Antibody variants against small ribosomal subunit protein uS17c

The target is small ribosomal subunit protein uS17c: MPTKVMLGKVVSDKMDKSRVILVETKIAHPKYKKITKMSKKYYAHDEENTSHIGDVVTIEETRPLSRHKRWKIINIQSQKL

The starting antibody Fv, with heavy and light chains each numbered sequentially, is: VH: QVQLVESGGGVVRPGRSLRLSCAASGFTFRRYAMNWVRQAPGKGLEWVAYISYYGGSTYYRDSVKGRFTISRDDSKNTLYLQMNSLRTEDTAVYYCARLARIRIDPSGYYKGMAVWGLGTTVTVSS VL: DIVMTQSPLSLSVTPGEPASISCRSSQSLLFDDDYNFLDWYLQKPGHSPQLLIYLASNRASGVPDRFSGSGSGTEYTLKISRVEAEDVGVYYCMQNYPIPYTFGQGTKLEIK

This is the structural model for those sequences.
């Protein structure tokens, strides 16, 4: 099965080796074609605490590392300074 | 000085294997995702393979899946591409590349520019 | 895979004149209404590619200010305000939004 990969933004970096990642999806309303945003937060592993709030990251689905942590950061795509 | 130097290219017959190496220096190699990109003679750039930082995840273009394996040894600052079952269409210059940007120091401030190696030539011909 | 389409594929320019290269993506490269994950590269004859522009509009370190990038979503443009002899080579756009990363076909720039 292909591994699921998503882009998101780090919204919390307070935990050791863990990050909270916000992923937004734009969905057209089926009937009216109005664009709406849906968002979801994910816990992702960051082995050396490299990413910080405001970073745009790529996360990959992985086996559960804890009850809620099923993702890992595989790349940091951009950083706001 | 940030530098990537590839080696291991050569001339081989179809069906044979080659292993490419890429020596990295001047940056904290283990903290960067790395890529192989190739360029056939007279043609454009074509992404080949990706490996995440810390080596946990790999991705390949469809035409090389099952034949090529990307790997890294962070203790040696070295990226590898094992190329098995080589075909004439794999003939290209192969570059290793750092294509993503990351924060660059303990102060929480990084700016890593994309870096490409010099390339190593692989020729597959009968 | 995201398809990247460049035009023109070849340019012949008199020194000192402007040049413009466009790049279109099959899907939007815009993230969070803020980031356009589109880079421009120059490959000079006999050399490896070098980064010119990242995130659609930011010049890489050491790149002259005659180079500028613009665009958003699915359409992007690289402009050279005054072409110099050292600008000869092949220009590529690359998306790095999702893996697999993909390149445009390249635009060869020559001096008349």
């Amino acid at each position: 099965m292909p591994t699921k990969v998503m882009l998101g933004k780090v919204v919390s970096d307070k935990m050791d080796k863990s990050r909270v990642i916000l992923v937004e999806t734009k969905i057209a309303h089926p009937k009216y074609k109005k664009i709406t945003k849906m968002s979801k937060k994910y816990y992702a592993h960051d082995e050396e605490n490299t990413s910080h709030i405001g970073d745009v990251v790529t996360i990959e689905e992985t086996r559960p590392l804890s009850r809620h942590k099923r993702w890992k950061i595989i790349n940091i795509q951009s950083q706001k300074l | 000085q940030v530098q990537l130097v590839e080696s291991g290219g050569g001339v081989v017959r179809p069906g044979r294997s080659l292993r490419l190496s890429c020596a990295a220096s001047g940056f904290t190699f283990r903290r960067y995702a790395m890529n192989w990109v190739r360029q056939a003679p007279g043609k454009g750039l074509e992404w080949v393979a990706y490996i995440s930082y810390y080596g946990g995840s790999t991705y390949y273009r469809d035409s090389v899946k099952g034949r090529f394996t990307i790997s890294r040894d962070d203790s040696k600052n070295t990226l590898y591409l094992q190329m098995n079952s080589l075909r004439t269409e794999d003939t290209a210059v192969y570059y290793c590349a750092r294509l993503a940007r990351i924060r660059i120091d303990p102060s929480g401030y990084y700016k890593g520019m994309a870096v490409w190696g010099l390339g190593t030539t692989v020729t597959v011909s009968s | 895979d995201i398809v990247m389409t460049q035009s023109p594929l070849s340019l012949s320019v008199t020194p000192g004149e402007p040049a413009s290269i466009s790049c279109r993506s099959s899907q939007s490269l815009l993230f969070d209404d803020d980031y356009n994950f589109l880079d421009w590269y120059l490959q000079k004859p006999g050399h490896s590619p070098q980064l010119l522009i990242y995130l659609a509009s930011n010049r890489a370190s050491g790149v002259p200010d005659r180079f500028s990038g613009s665009g958003s979503g699915t359409e992007y443009t690289l402009k050279i305000s005054r072409v110099e002899a050292e600008d000869v080579g092949v220009y590529y756009c690359m998306q790095n939004y999702p893996i697999p990363y993909t390149f445009g076909q390249g635009t060869k720039l020559e001096i008349k």

All structures and binding outcomes here are computed rather than measured.

Problem: Evaluate the effect of heavy Y53→T / heavy Y110→Q on predicted affinity.

Solution: No discernible effect is predicted, so the starting design remains the baseline. In CDR-H2, threonine trades the ring's packing on target I73 and I74 for a backbone hydrogen bond with I74, which may compensate. Heavy Y110 only grazes target Q79, leaving little to lose.

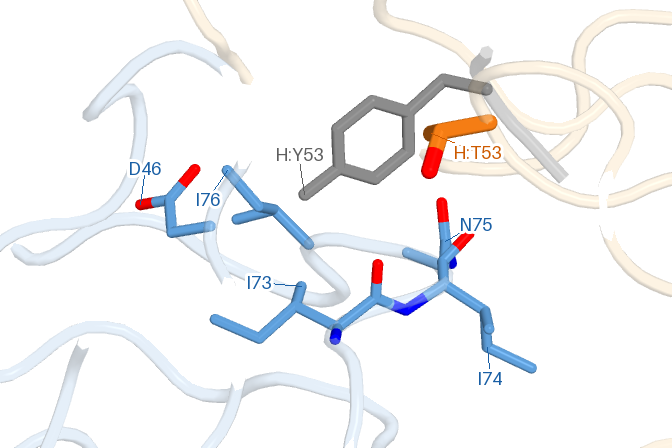
Heavy Y53→T is shown with the old side chain gray, the new one orange, and target residues, including I73 and I74, blue. In every panel, a dashed line is a polar contact in that particular model; some don't hold up in repeat predictions, and the text doesn't count them.

Problem: Does heavy R101→L / light D33→Y sacrifice predicted binding strength?

Solution: Yes, predicted strength falls sharply. Light D33 in CDR-L1 forms salt bridges with target K26 and K37, which neutral tyrosine cannot replace. Heavy R101 merely brushes target I76 to S78, but the candidate has no reliable pose, and either edit could be responsible.

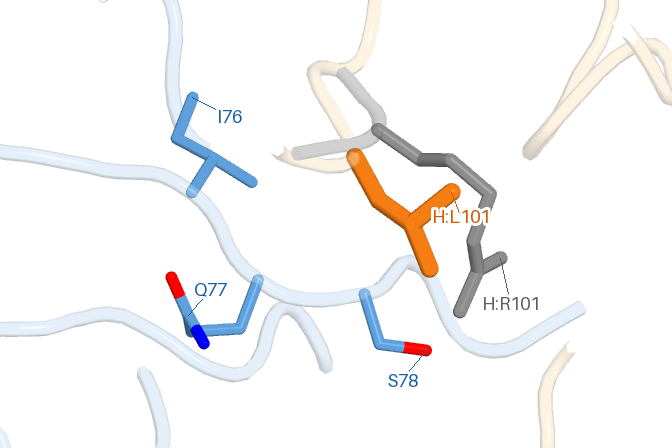
Heavy R101→L appears beside target I76, Q77 and S78.

Problem: How would binding shift if the binder took on light Y35→S / light Y97→F?

Solution: It is not expected to shift. Serine gives up packing on target V56 and S78, while phenylalanine still rests against target L7. New packing by heavy Y53 and I104 may offset the loss.

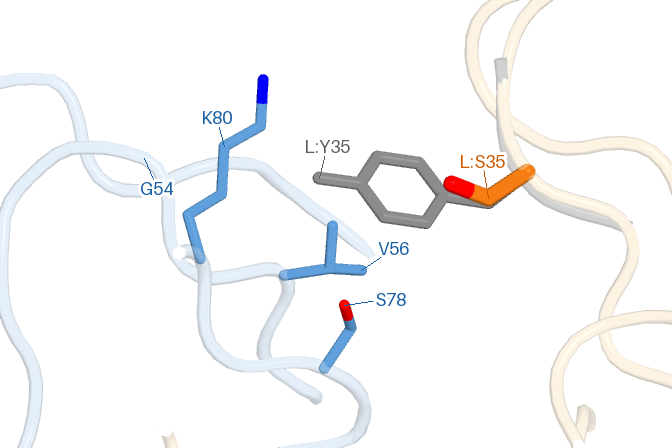
Light Y35→S appears beside target V56 and S78.

Problem: Evaluate the effect of heavy G56→D / heavy Y59→W on predicted affinity.

Solution: Predicted affinity increases, and this candidate becomes the baseline. Both edits lie in CDR-H2. Aspartate keeps the backbone hydrogen bond to target K72 and adds packing against that oppositely charged residue. Tryptophan's larger ring covers target T3 and V5 while still hydrogen bonding to E60. Nearby, heavy Y54 gains hydrogen bonds to target D46 and the E48 backbone. Neither edit can be credited alone.

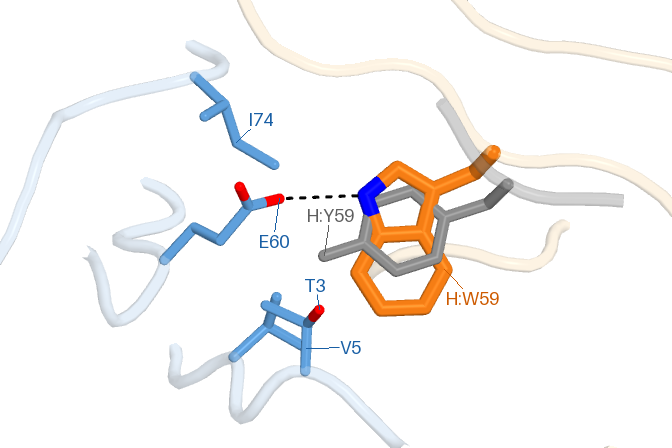
Heavy Y59→W appears beside target T3, V5 and E60.

Problem: Does heavy W59→Y / heavy I102→R sacrifice predicted binding strength?

Solution: Yes, the predicted loss is large, and the pose is uncertain. The edits shrink the ring over target T3 and V5 and introduce a charge where the CDR-H3 backbone pairs with target Q79. Either could unsettle the fit.

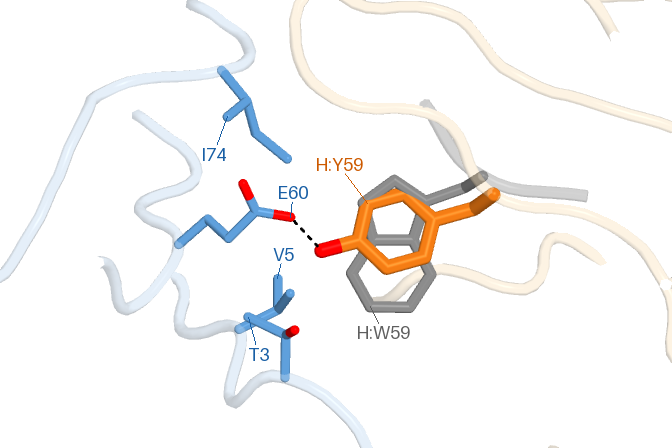
Heavy W59→Y appears beside target T3, V5 and E60.

Problem: How would binding shift with heavy Y54→H / light L55→D?

Solution: It is predicted to weaken. Heavy Y54 lies along the target's D46 to E48 loop and hydrogen bonds to D46, T50 and the E48 backbone. Histidine keeps only packing on E48, perhaps for lack of reach. The light edit loses a marginal contact with target S78.

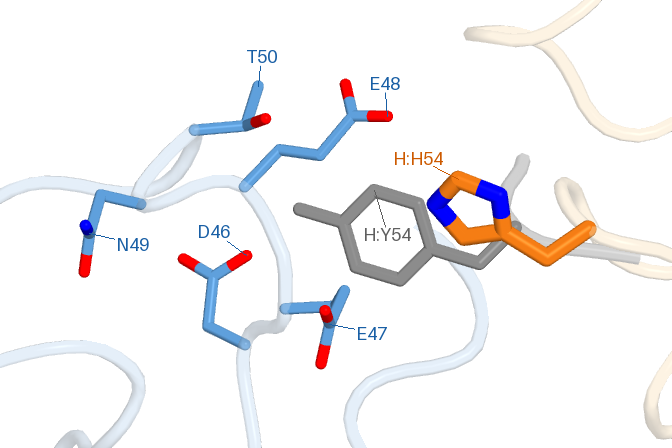
Heavy Y54→H appears beside target D46 to T50.

Problem: Evaluate the effect of heavy Y53→K / heavy D56→G on predicted affinity.

Solution: Predicted affinity decreases greatly, with no dependable pose. Heavy Y53 now hydrogen bonds to target D46 and nestles against T50 and I73 to N75. Since the starting design tolerates threonine here, lysine's charge may matter more than the missing ring. Glycine also removes the side chain lying against target K72.

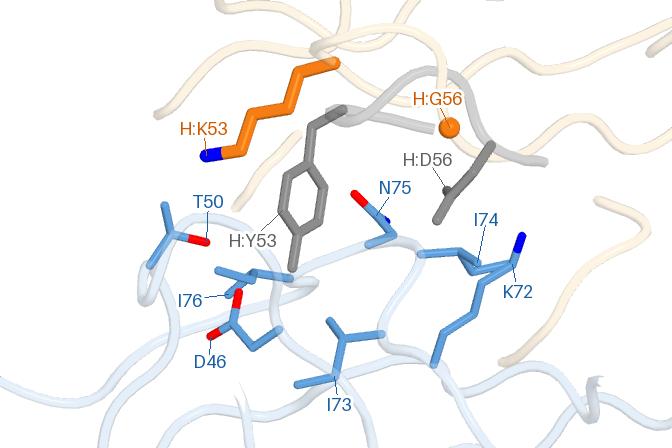
Heavy Y53→K / heavy D56→G appears beside target D46, T50 and K72 to I76.

Problem: Does heavy I102→K / heavy R103→S sacrifice predicted binding strength?

Solution: Yes, much predicted strength is lost. The backbone hydrogen bond between heavy 102 and target Q79 disappears, and both new residues only skim Q79. Lysine has the same backbone groups as isoleucine, so CDR-H3 has probably shifted. Light Y101 also loses its hydrogen bond to target N75.

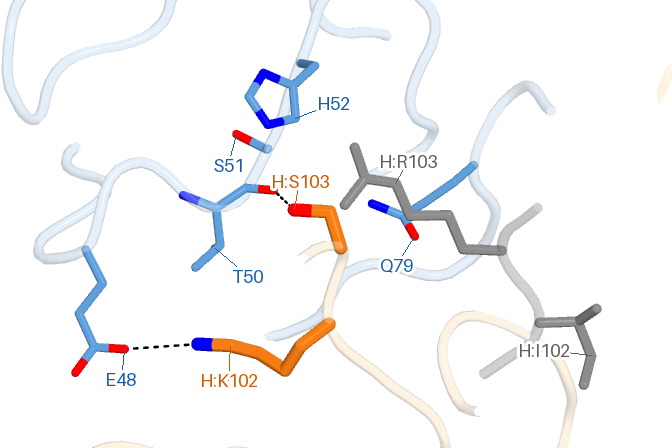
Heavy I102→K / heavy R103→S appears near target T50 and Q79, with the old binder laid onto the new pose.

Problem: How would binding shift with heavy P106→E / light Y97→G?

Solution: It is predicted to strengthen, making this candidate the baseline. Glutamate brushes target L81, where proline has no lasting contact, and glycine gives up most of the CDR-L3 packing on target L7. Heavy R101 moves its packing from target I76 to Q79. These contacts do not readily explain the gain.

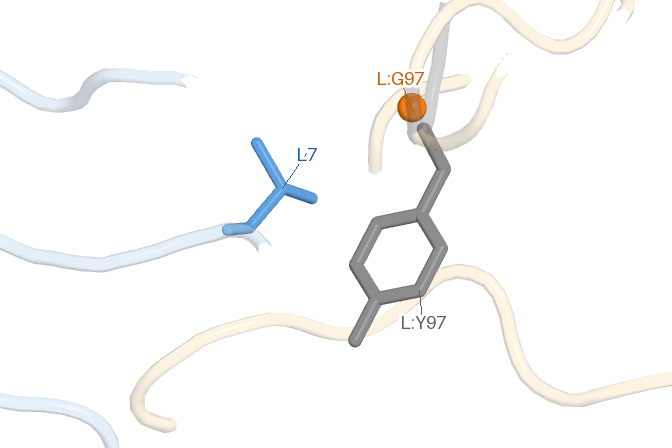
Light Y97→G appears beside target L7.

Problem: Evaluate the effect of heavy Y53→E / light D33→T on predicted affinity.

Solution: Predicted affinity drops steeply, and the binder cannot be placed reliably. Glutamate would bring negative charge near target D46 and the nonpolar I73, I74 and I76. Threonine cannot keep the salt bridges to target K26 and K37. Both plausibly hurt.

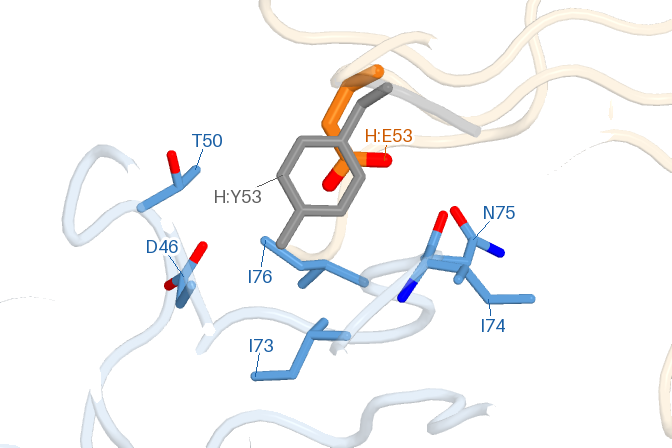
Heavy Y53→E, laid onto the earlier pose, appears beside target D46, T50 and I73 to I76.

Problem: Does heavy Y54→G / heavy R103→I sacrifice predicted binding strength?

Solution: Yes, predicted binding is far weaker. Glycine lets go of the target's acidic loop, and heavy R31 and Y53 lose their bonds to target E48 and D46, respectively. Heavy Y54 may therefore steady its neighbours. Isoleucine gains packing on target L81, but its own effect is unresolved.

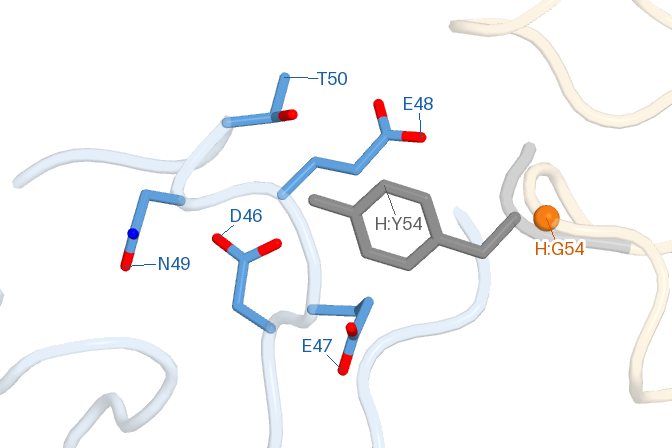
Heavy Y54→G appears beside target D46 to T50.

Problem: How would binding shift with heavy R31→Q / heavy Y50→G?

Solution: It is predicted to weaken greatly, leaving the pose in doubt. Glutamine lacks the charge for the CDR-H1 salt bridge to target E48, and glycine lacks the hydroxyl that reaches the backbone of target I74. Either loss could matter.

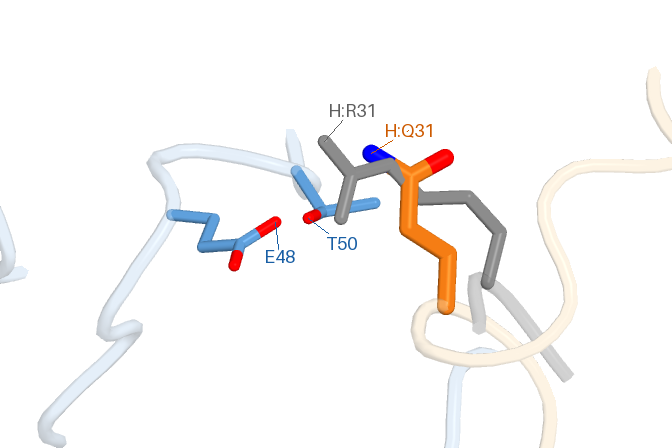
Heavy R31→Q appears beside target E48 and T50.

Problem: Evaluate the effect of heavy R31→Q / heavy D56→Q on predicted affinity.

Solution: Predicted affinity decreases sharply, and no trustworthy pose emerges. The edits neutralize residues facing the oppositely charged target E48 and K72. With heavy Y50 intact here, the result suggests that at least one of these charge matches matters.

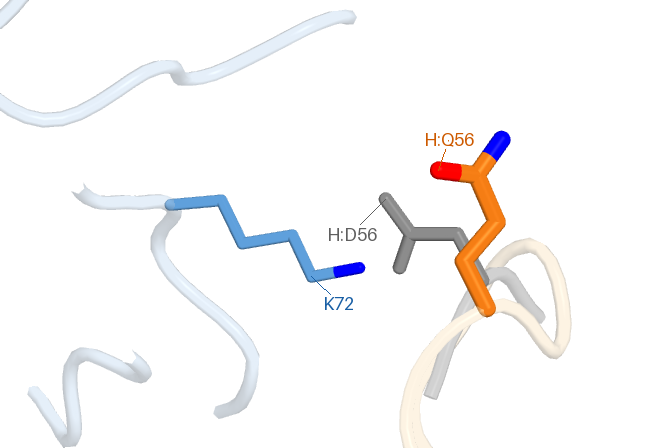
Heavy D56→Q appears beside target K72.

Problem: Does heavy Y54→G / heavy I104→V sacrifice predicted binding strength?

Solution: Yes, a large loss is predicted, without a reliable pose. Glycine again removes the ring lying along target D46 to E48, a likely cause. Valine is a milder change, but could disturb the backbone pairing of heavy I104 with target Q79 and L81.

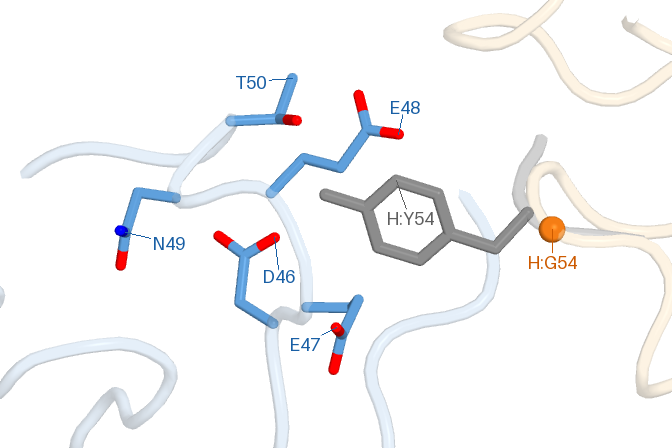
Heavy Y54→G appears beside target D46 to T50.

Problem: How would binding shift with heavy A33→K / heavy Y53→R?

Solution: It is expected to weaken severely, and the pose is unresolved. Small heavy A33 just reaches target I74 and N75, which heavy Y53 also covers. Long, positive side chains may crowd this largely nonpolar patch and repel each other.

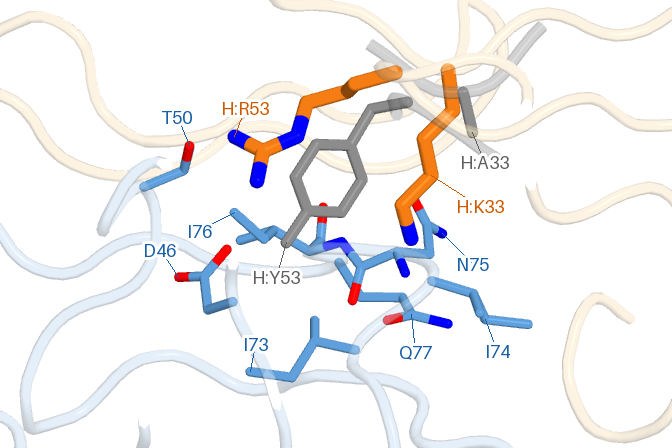
Heavy A33→K / heavy Y53→R, laid onto the earlier pose, appears beside target D46 and I73 to Q77.

Problem: Evaluate the effect of heavy W59→Y / heavy R103→I on predicted affinity.

Solution: Predicted affinity decreases greatly. Tyrosine keeps contact with target V5 and E60, and isoleucine packs against target Q79 and L81, although heavy S57 and R101 lose some packing. The contacts hardly account for so large a drop.

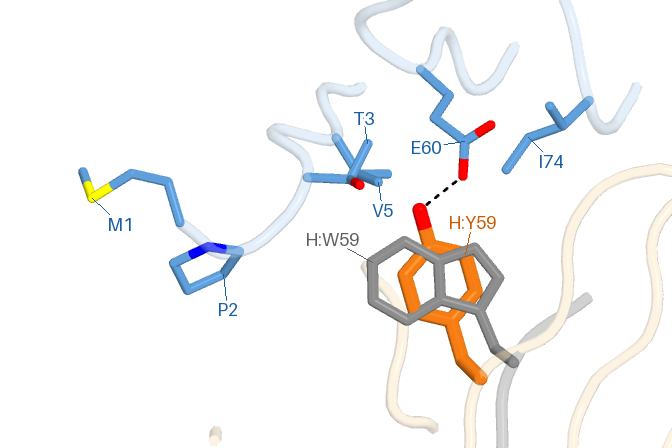
Heavy W59→Y appears beside target T3, V5 and E60.

Problem: Does heavy R30→K / heavy Y54→F sacrifice predicted binding strength?

Solution: Yes, predicted strength falls steeply, and the pose is unreliable. Phenylalanine keeps the ring but lacks the hydroxyl, suggesting that hydrogen bonds to target D46 and T50 matter. Lysine keeps the positive charge, yet may pair less well than arginine with target E48.

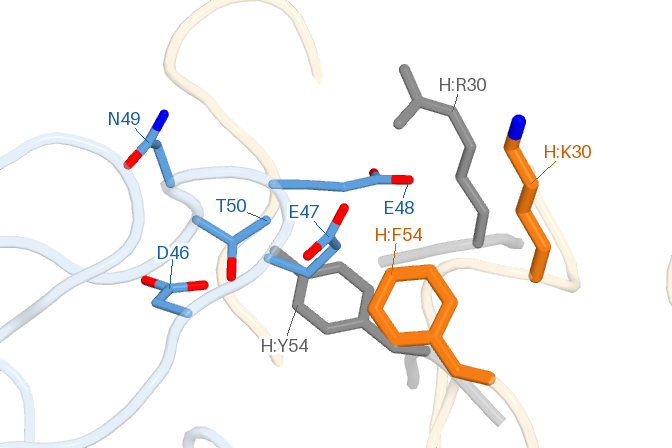
Heavy R30→K / heavy Y54→F appears beside target D46 to T50.

The best design carries heavy G56→D / heavy Y59→W / heavy P106→E / light Y97→G. It is predicted to bind far better than the start, with moderate confidence in its modelled interface.

Its sequence is: VH: QVQLVESGGGVVRPGRSLRLSCAASGFTFRRYAMNWVRQAPGKGLEWVAYISYYGDSTWYRDSVKGRFTISRDDSKNTLYLQMNSLRTEDTAVYYCARLARIRIDESGYYKGMAVWGLGTTVTVSS VL: DIVMTQSPLSLSVTPGEPASISCRSSQSLLFDDDYNFLDWYLQKPGHSPQLLIYLASNRASGVPDRFSGSGSGTEYTLKISRVEAEDVGVYYCMQNGPIPYTFGQGTKLEIK

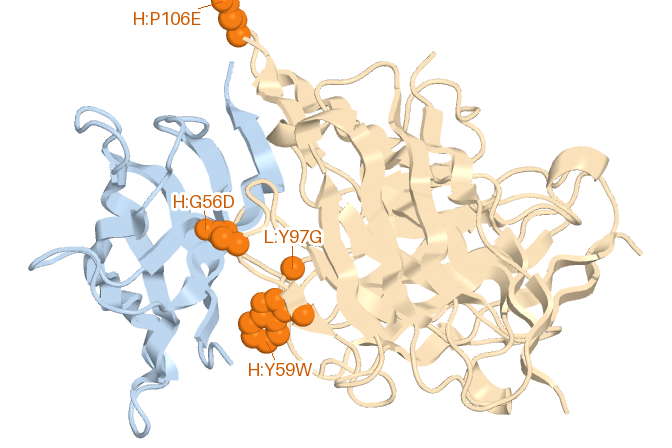
The final complex shows the target pale blue, the binder pale orange, and side chains that differ from the start as orange spheres.

At the target's acidic loop, the predictions favor arginines at heavy 30 and 31 facing target E48, and tyrosine at heavy 54 supplying both ring and hydroxyl. Along the target's strands, they favor an uncharged heavy 53 against I73 and I74, heavy Y50 bonding to the I74 backbone, and the combination of heavy D56 by K72 with heavy W59 by V5 and E60. Heavy I102 and I104 pair through their backbones with the target's C-terminal stretch. On the light chain, F31 and F37 cover target L7 and V56, while acidic light D32 and D33 meet target lysines.

Light 35 and 97 and heavy 110 appear tolerant of smaller side chains. The predictions disfavor adding charge at heavy 33, 53 or 102, neutralizing heavy 31 or light 33, and replacing heavy Y54, W59 or R103. Every candidate pairs two edits, so each single-position preference remains an inference.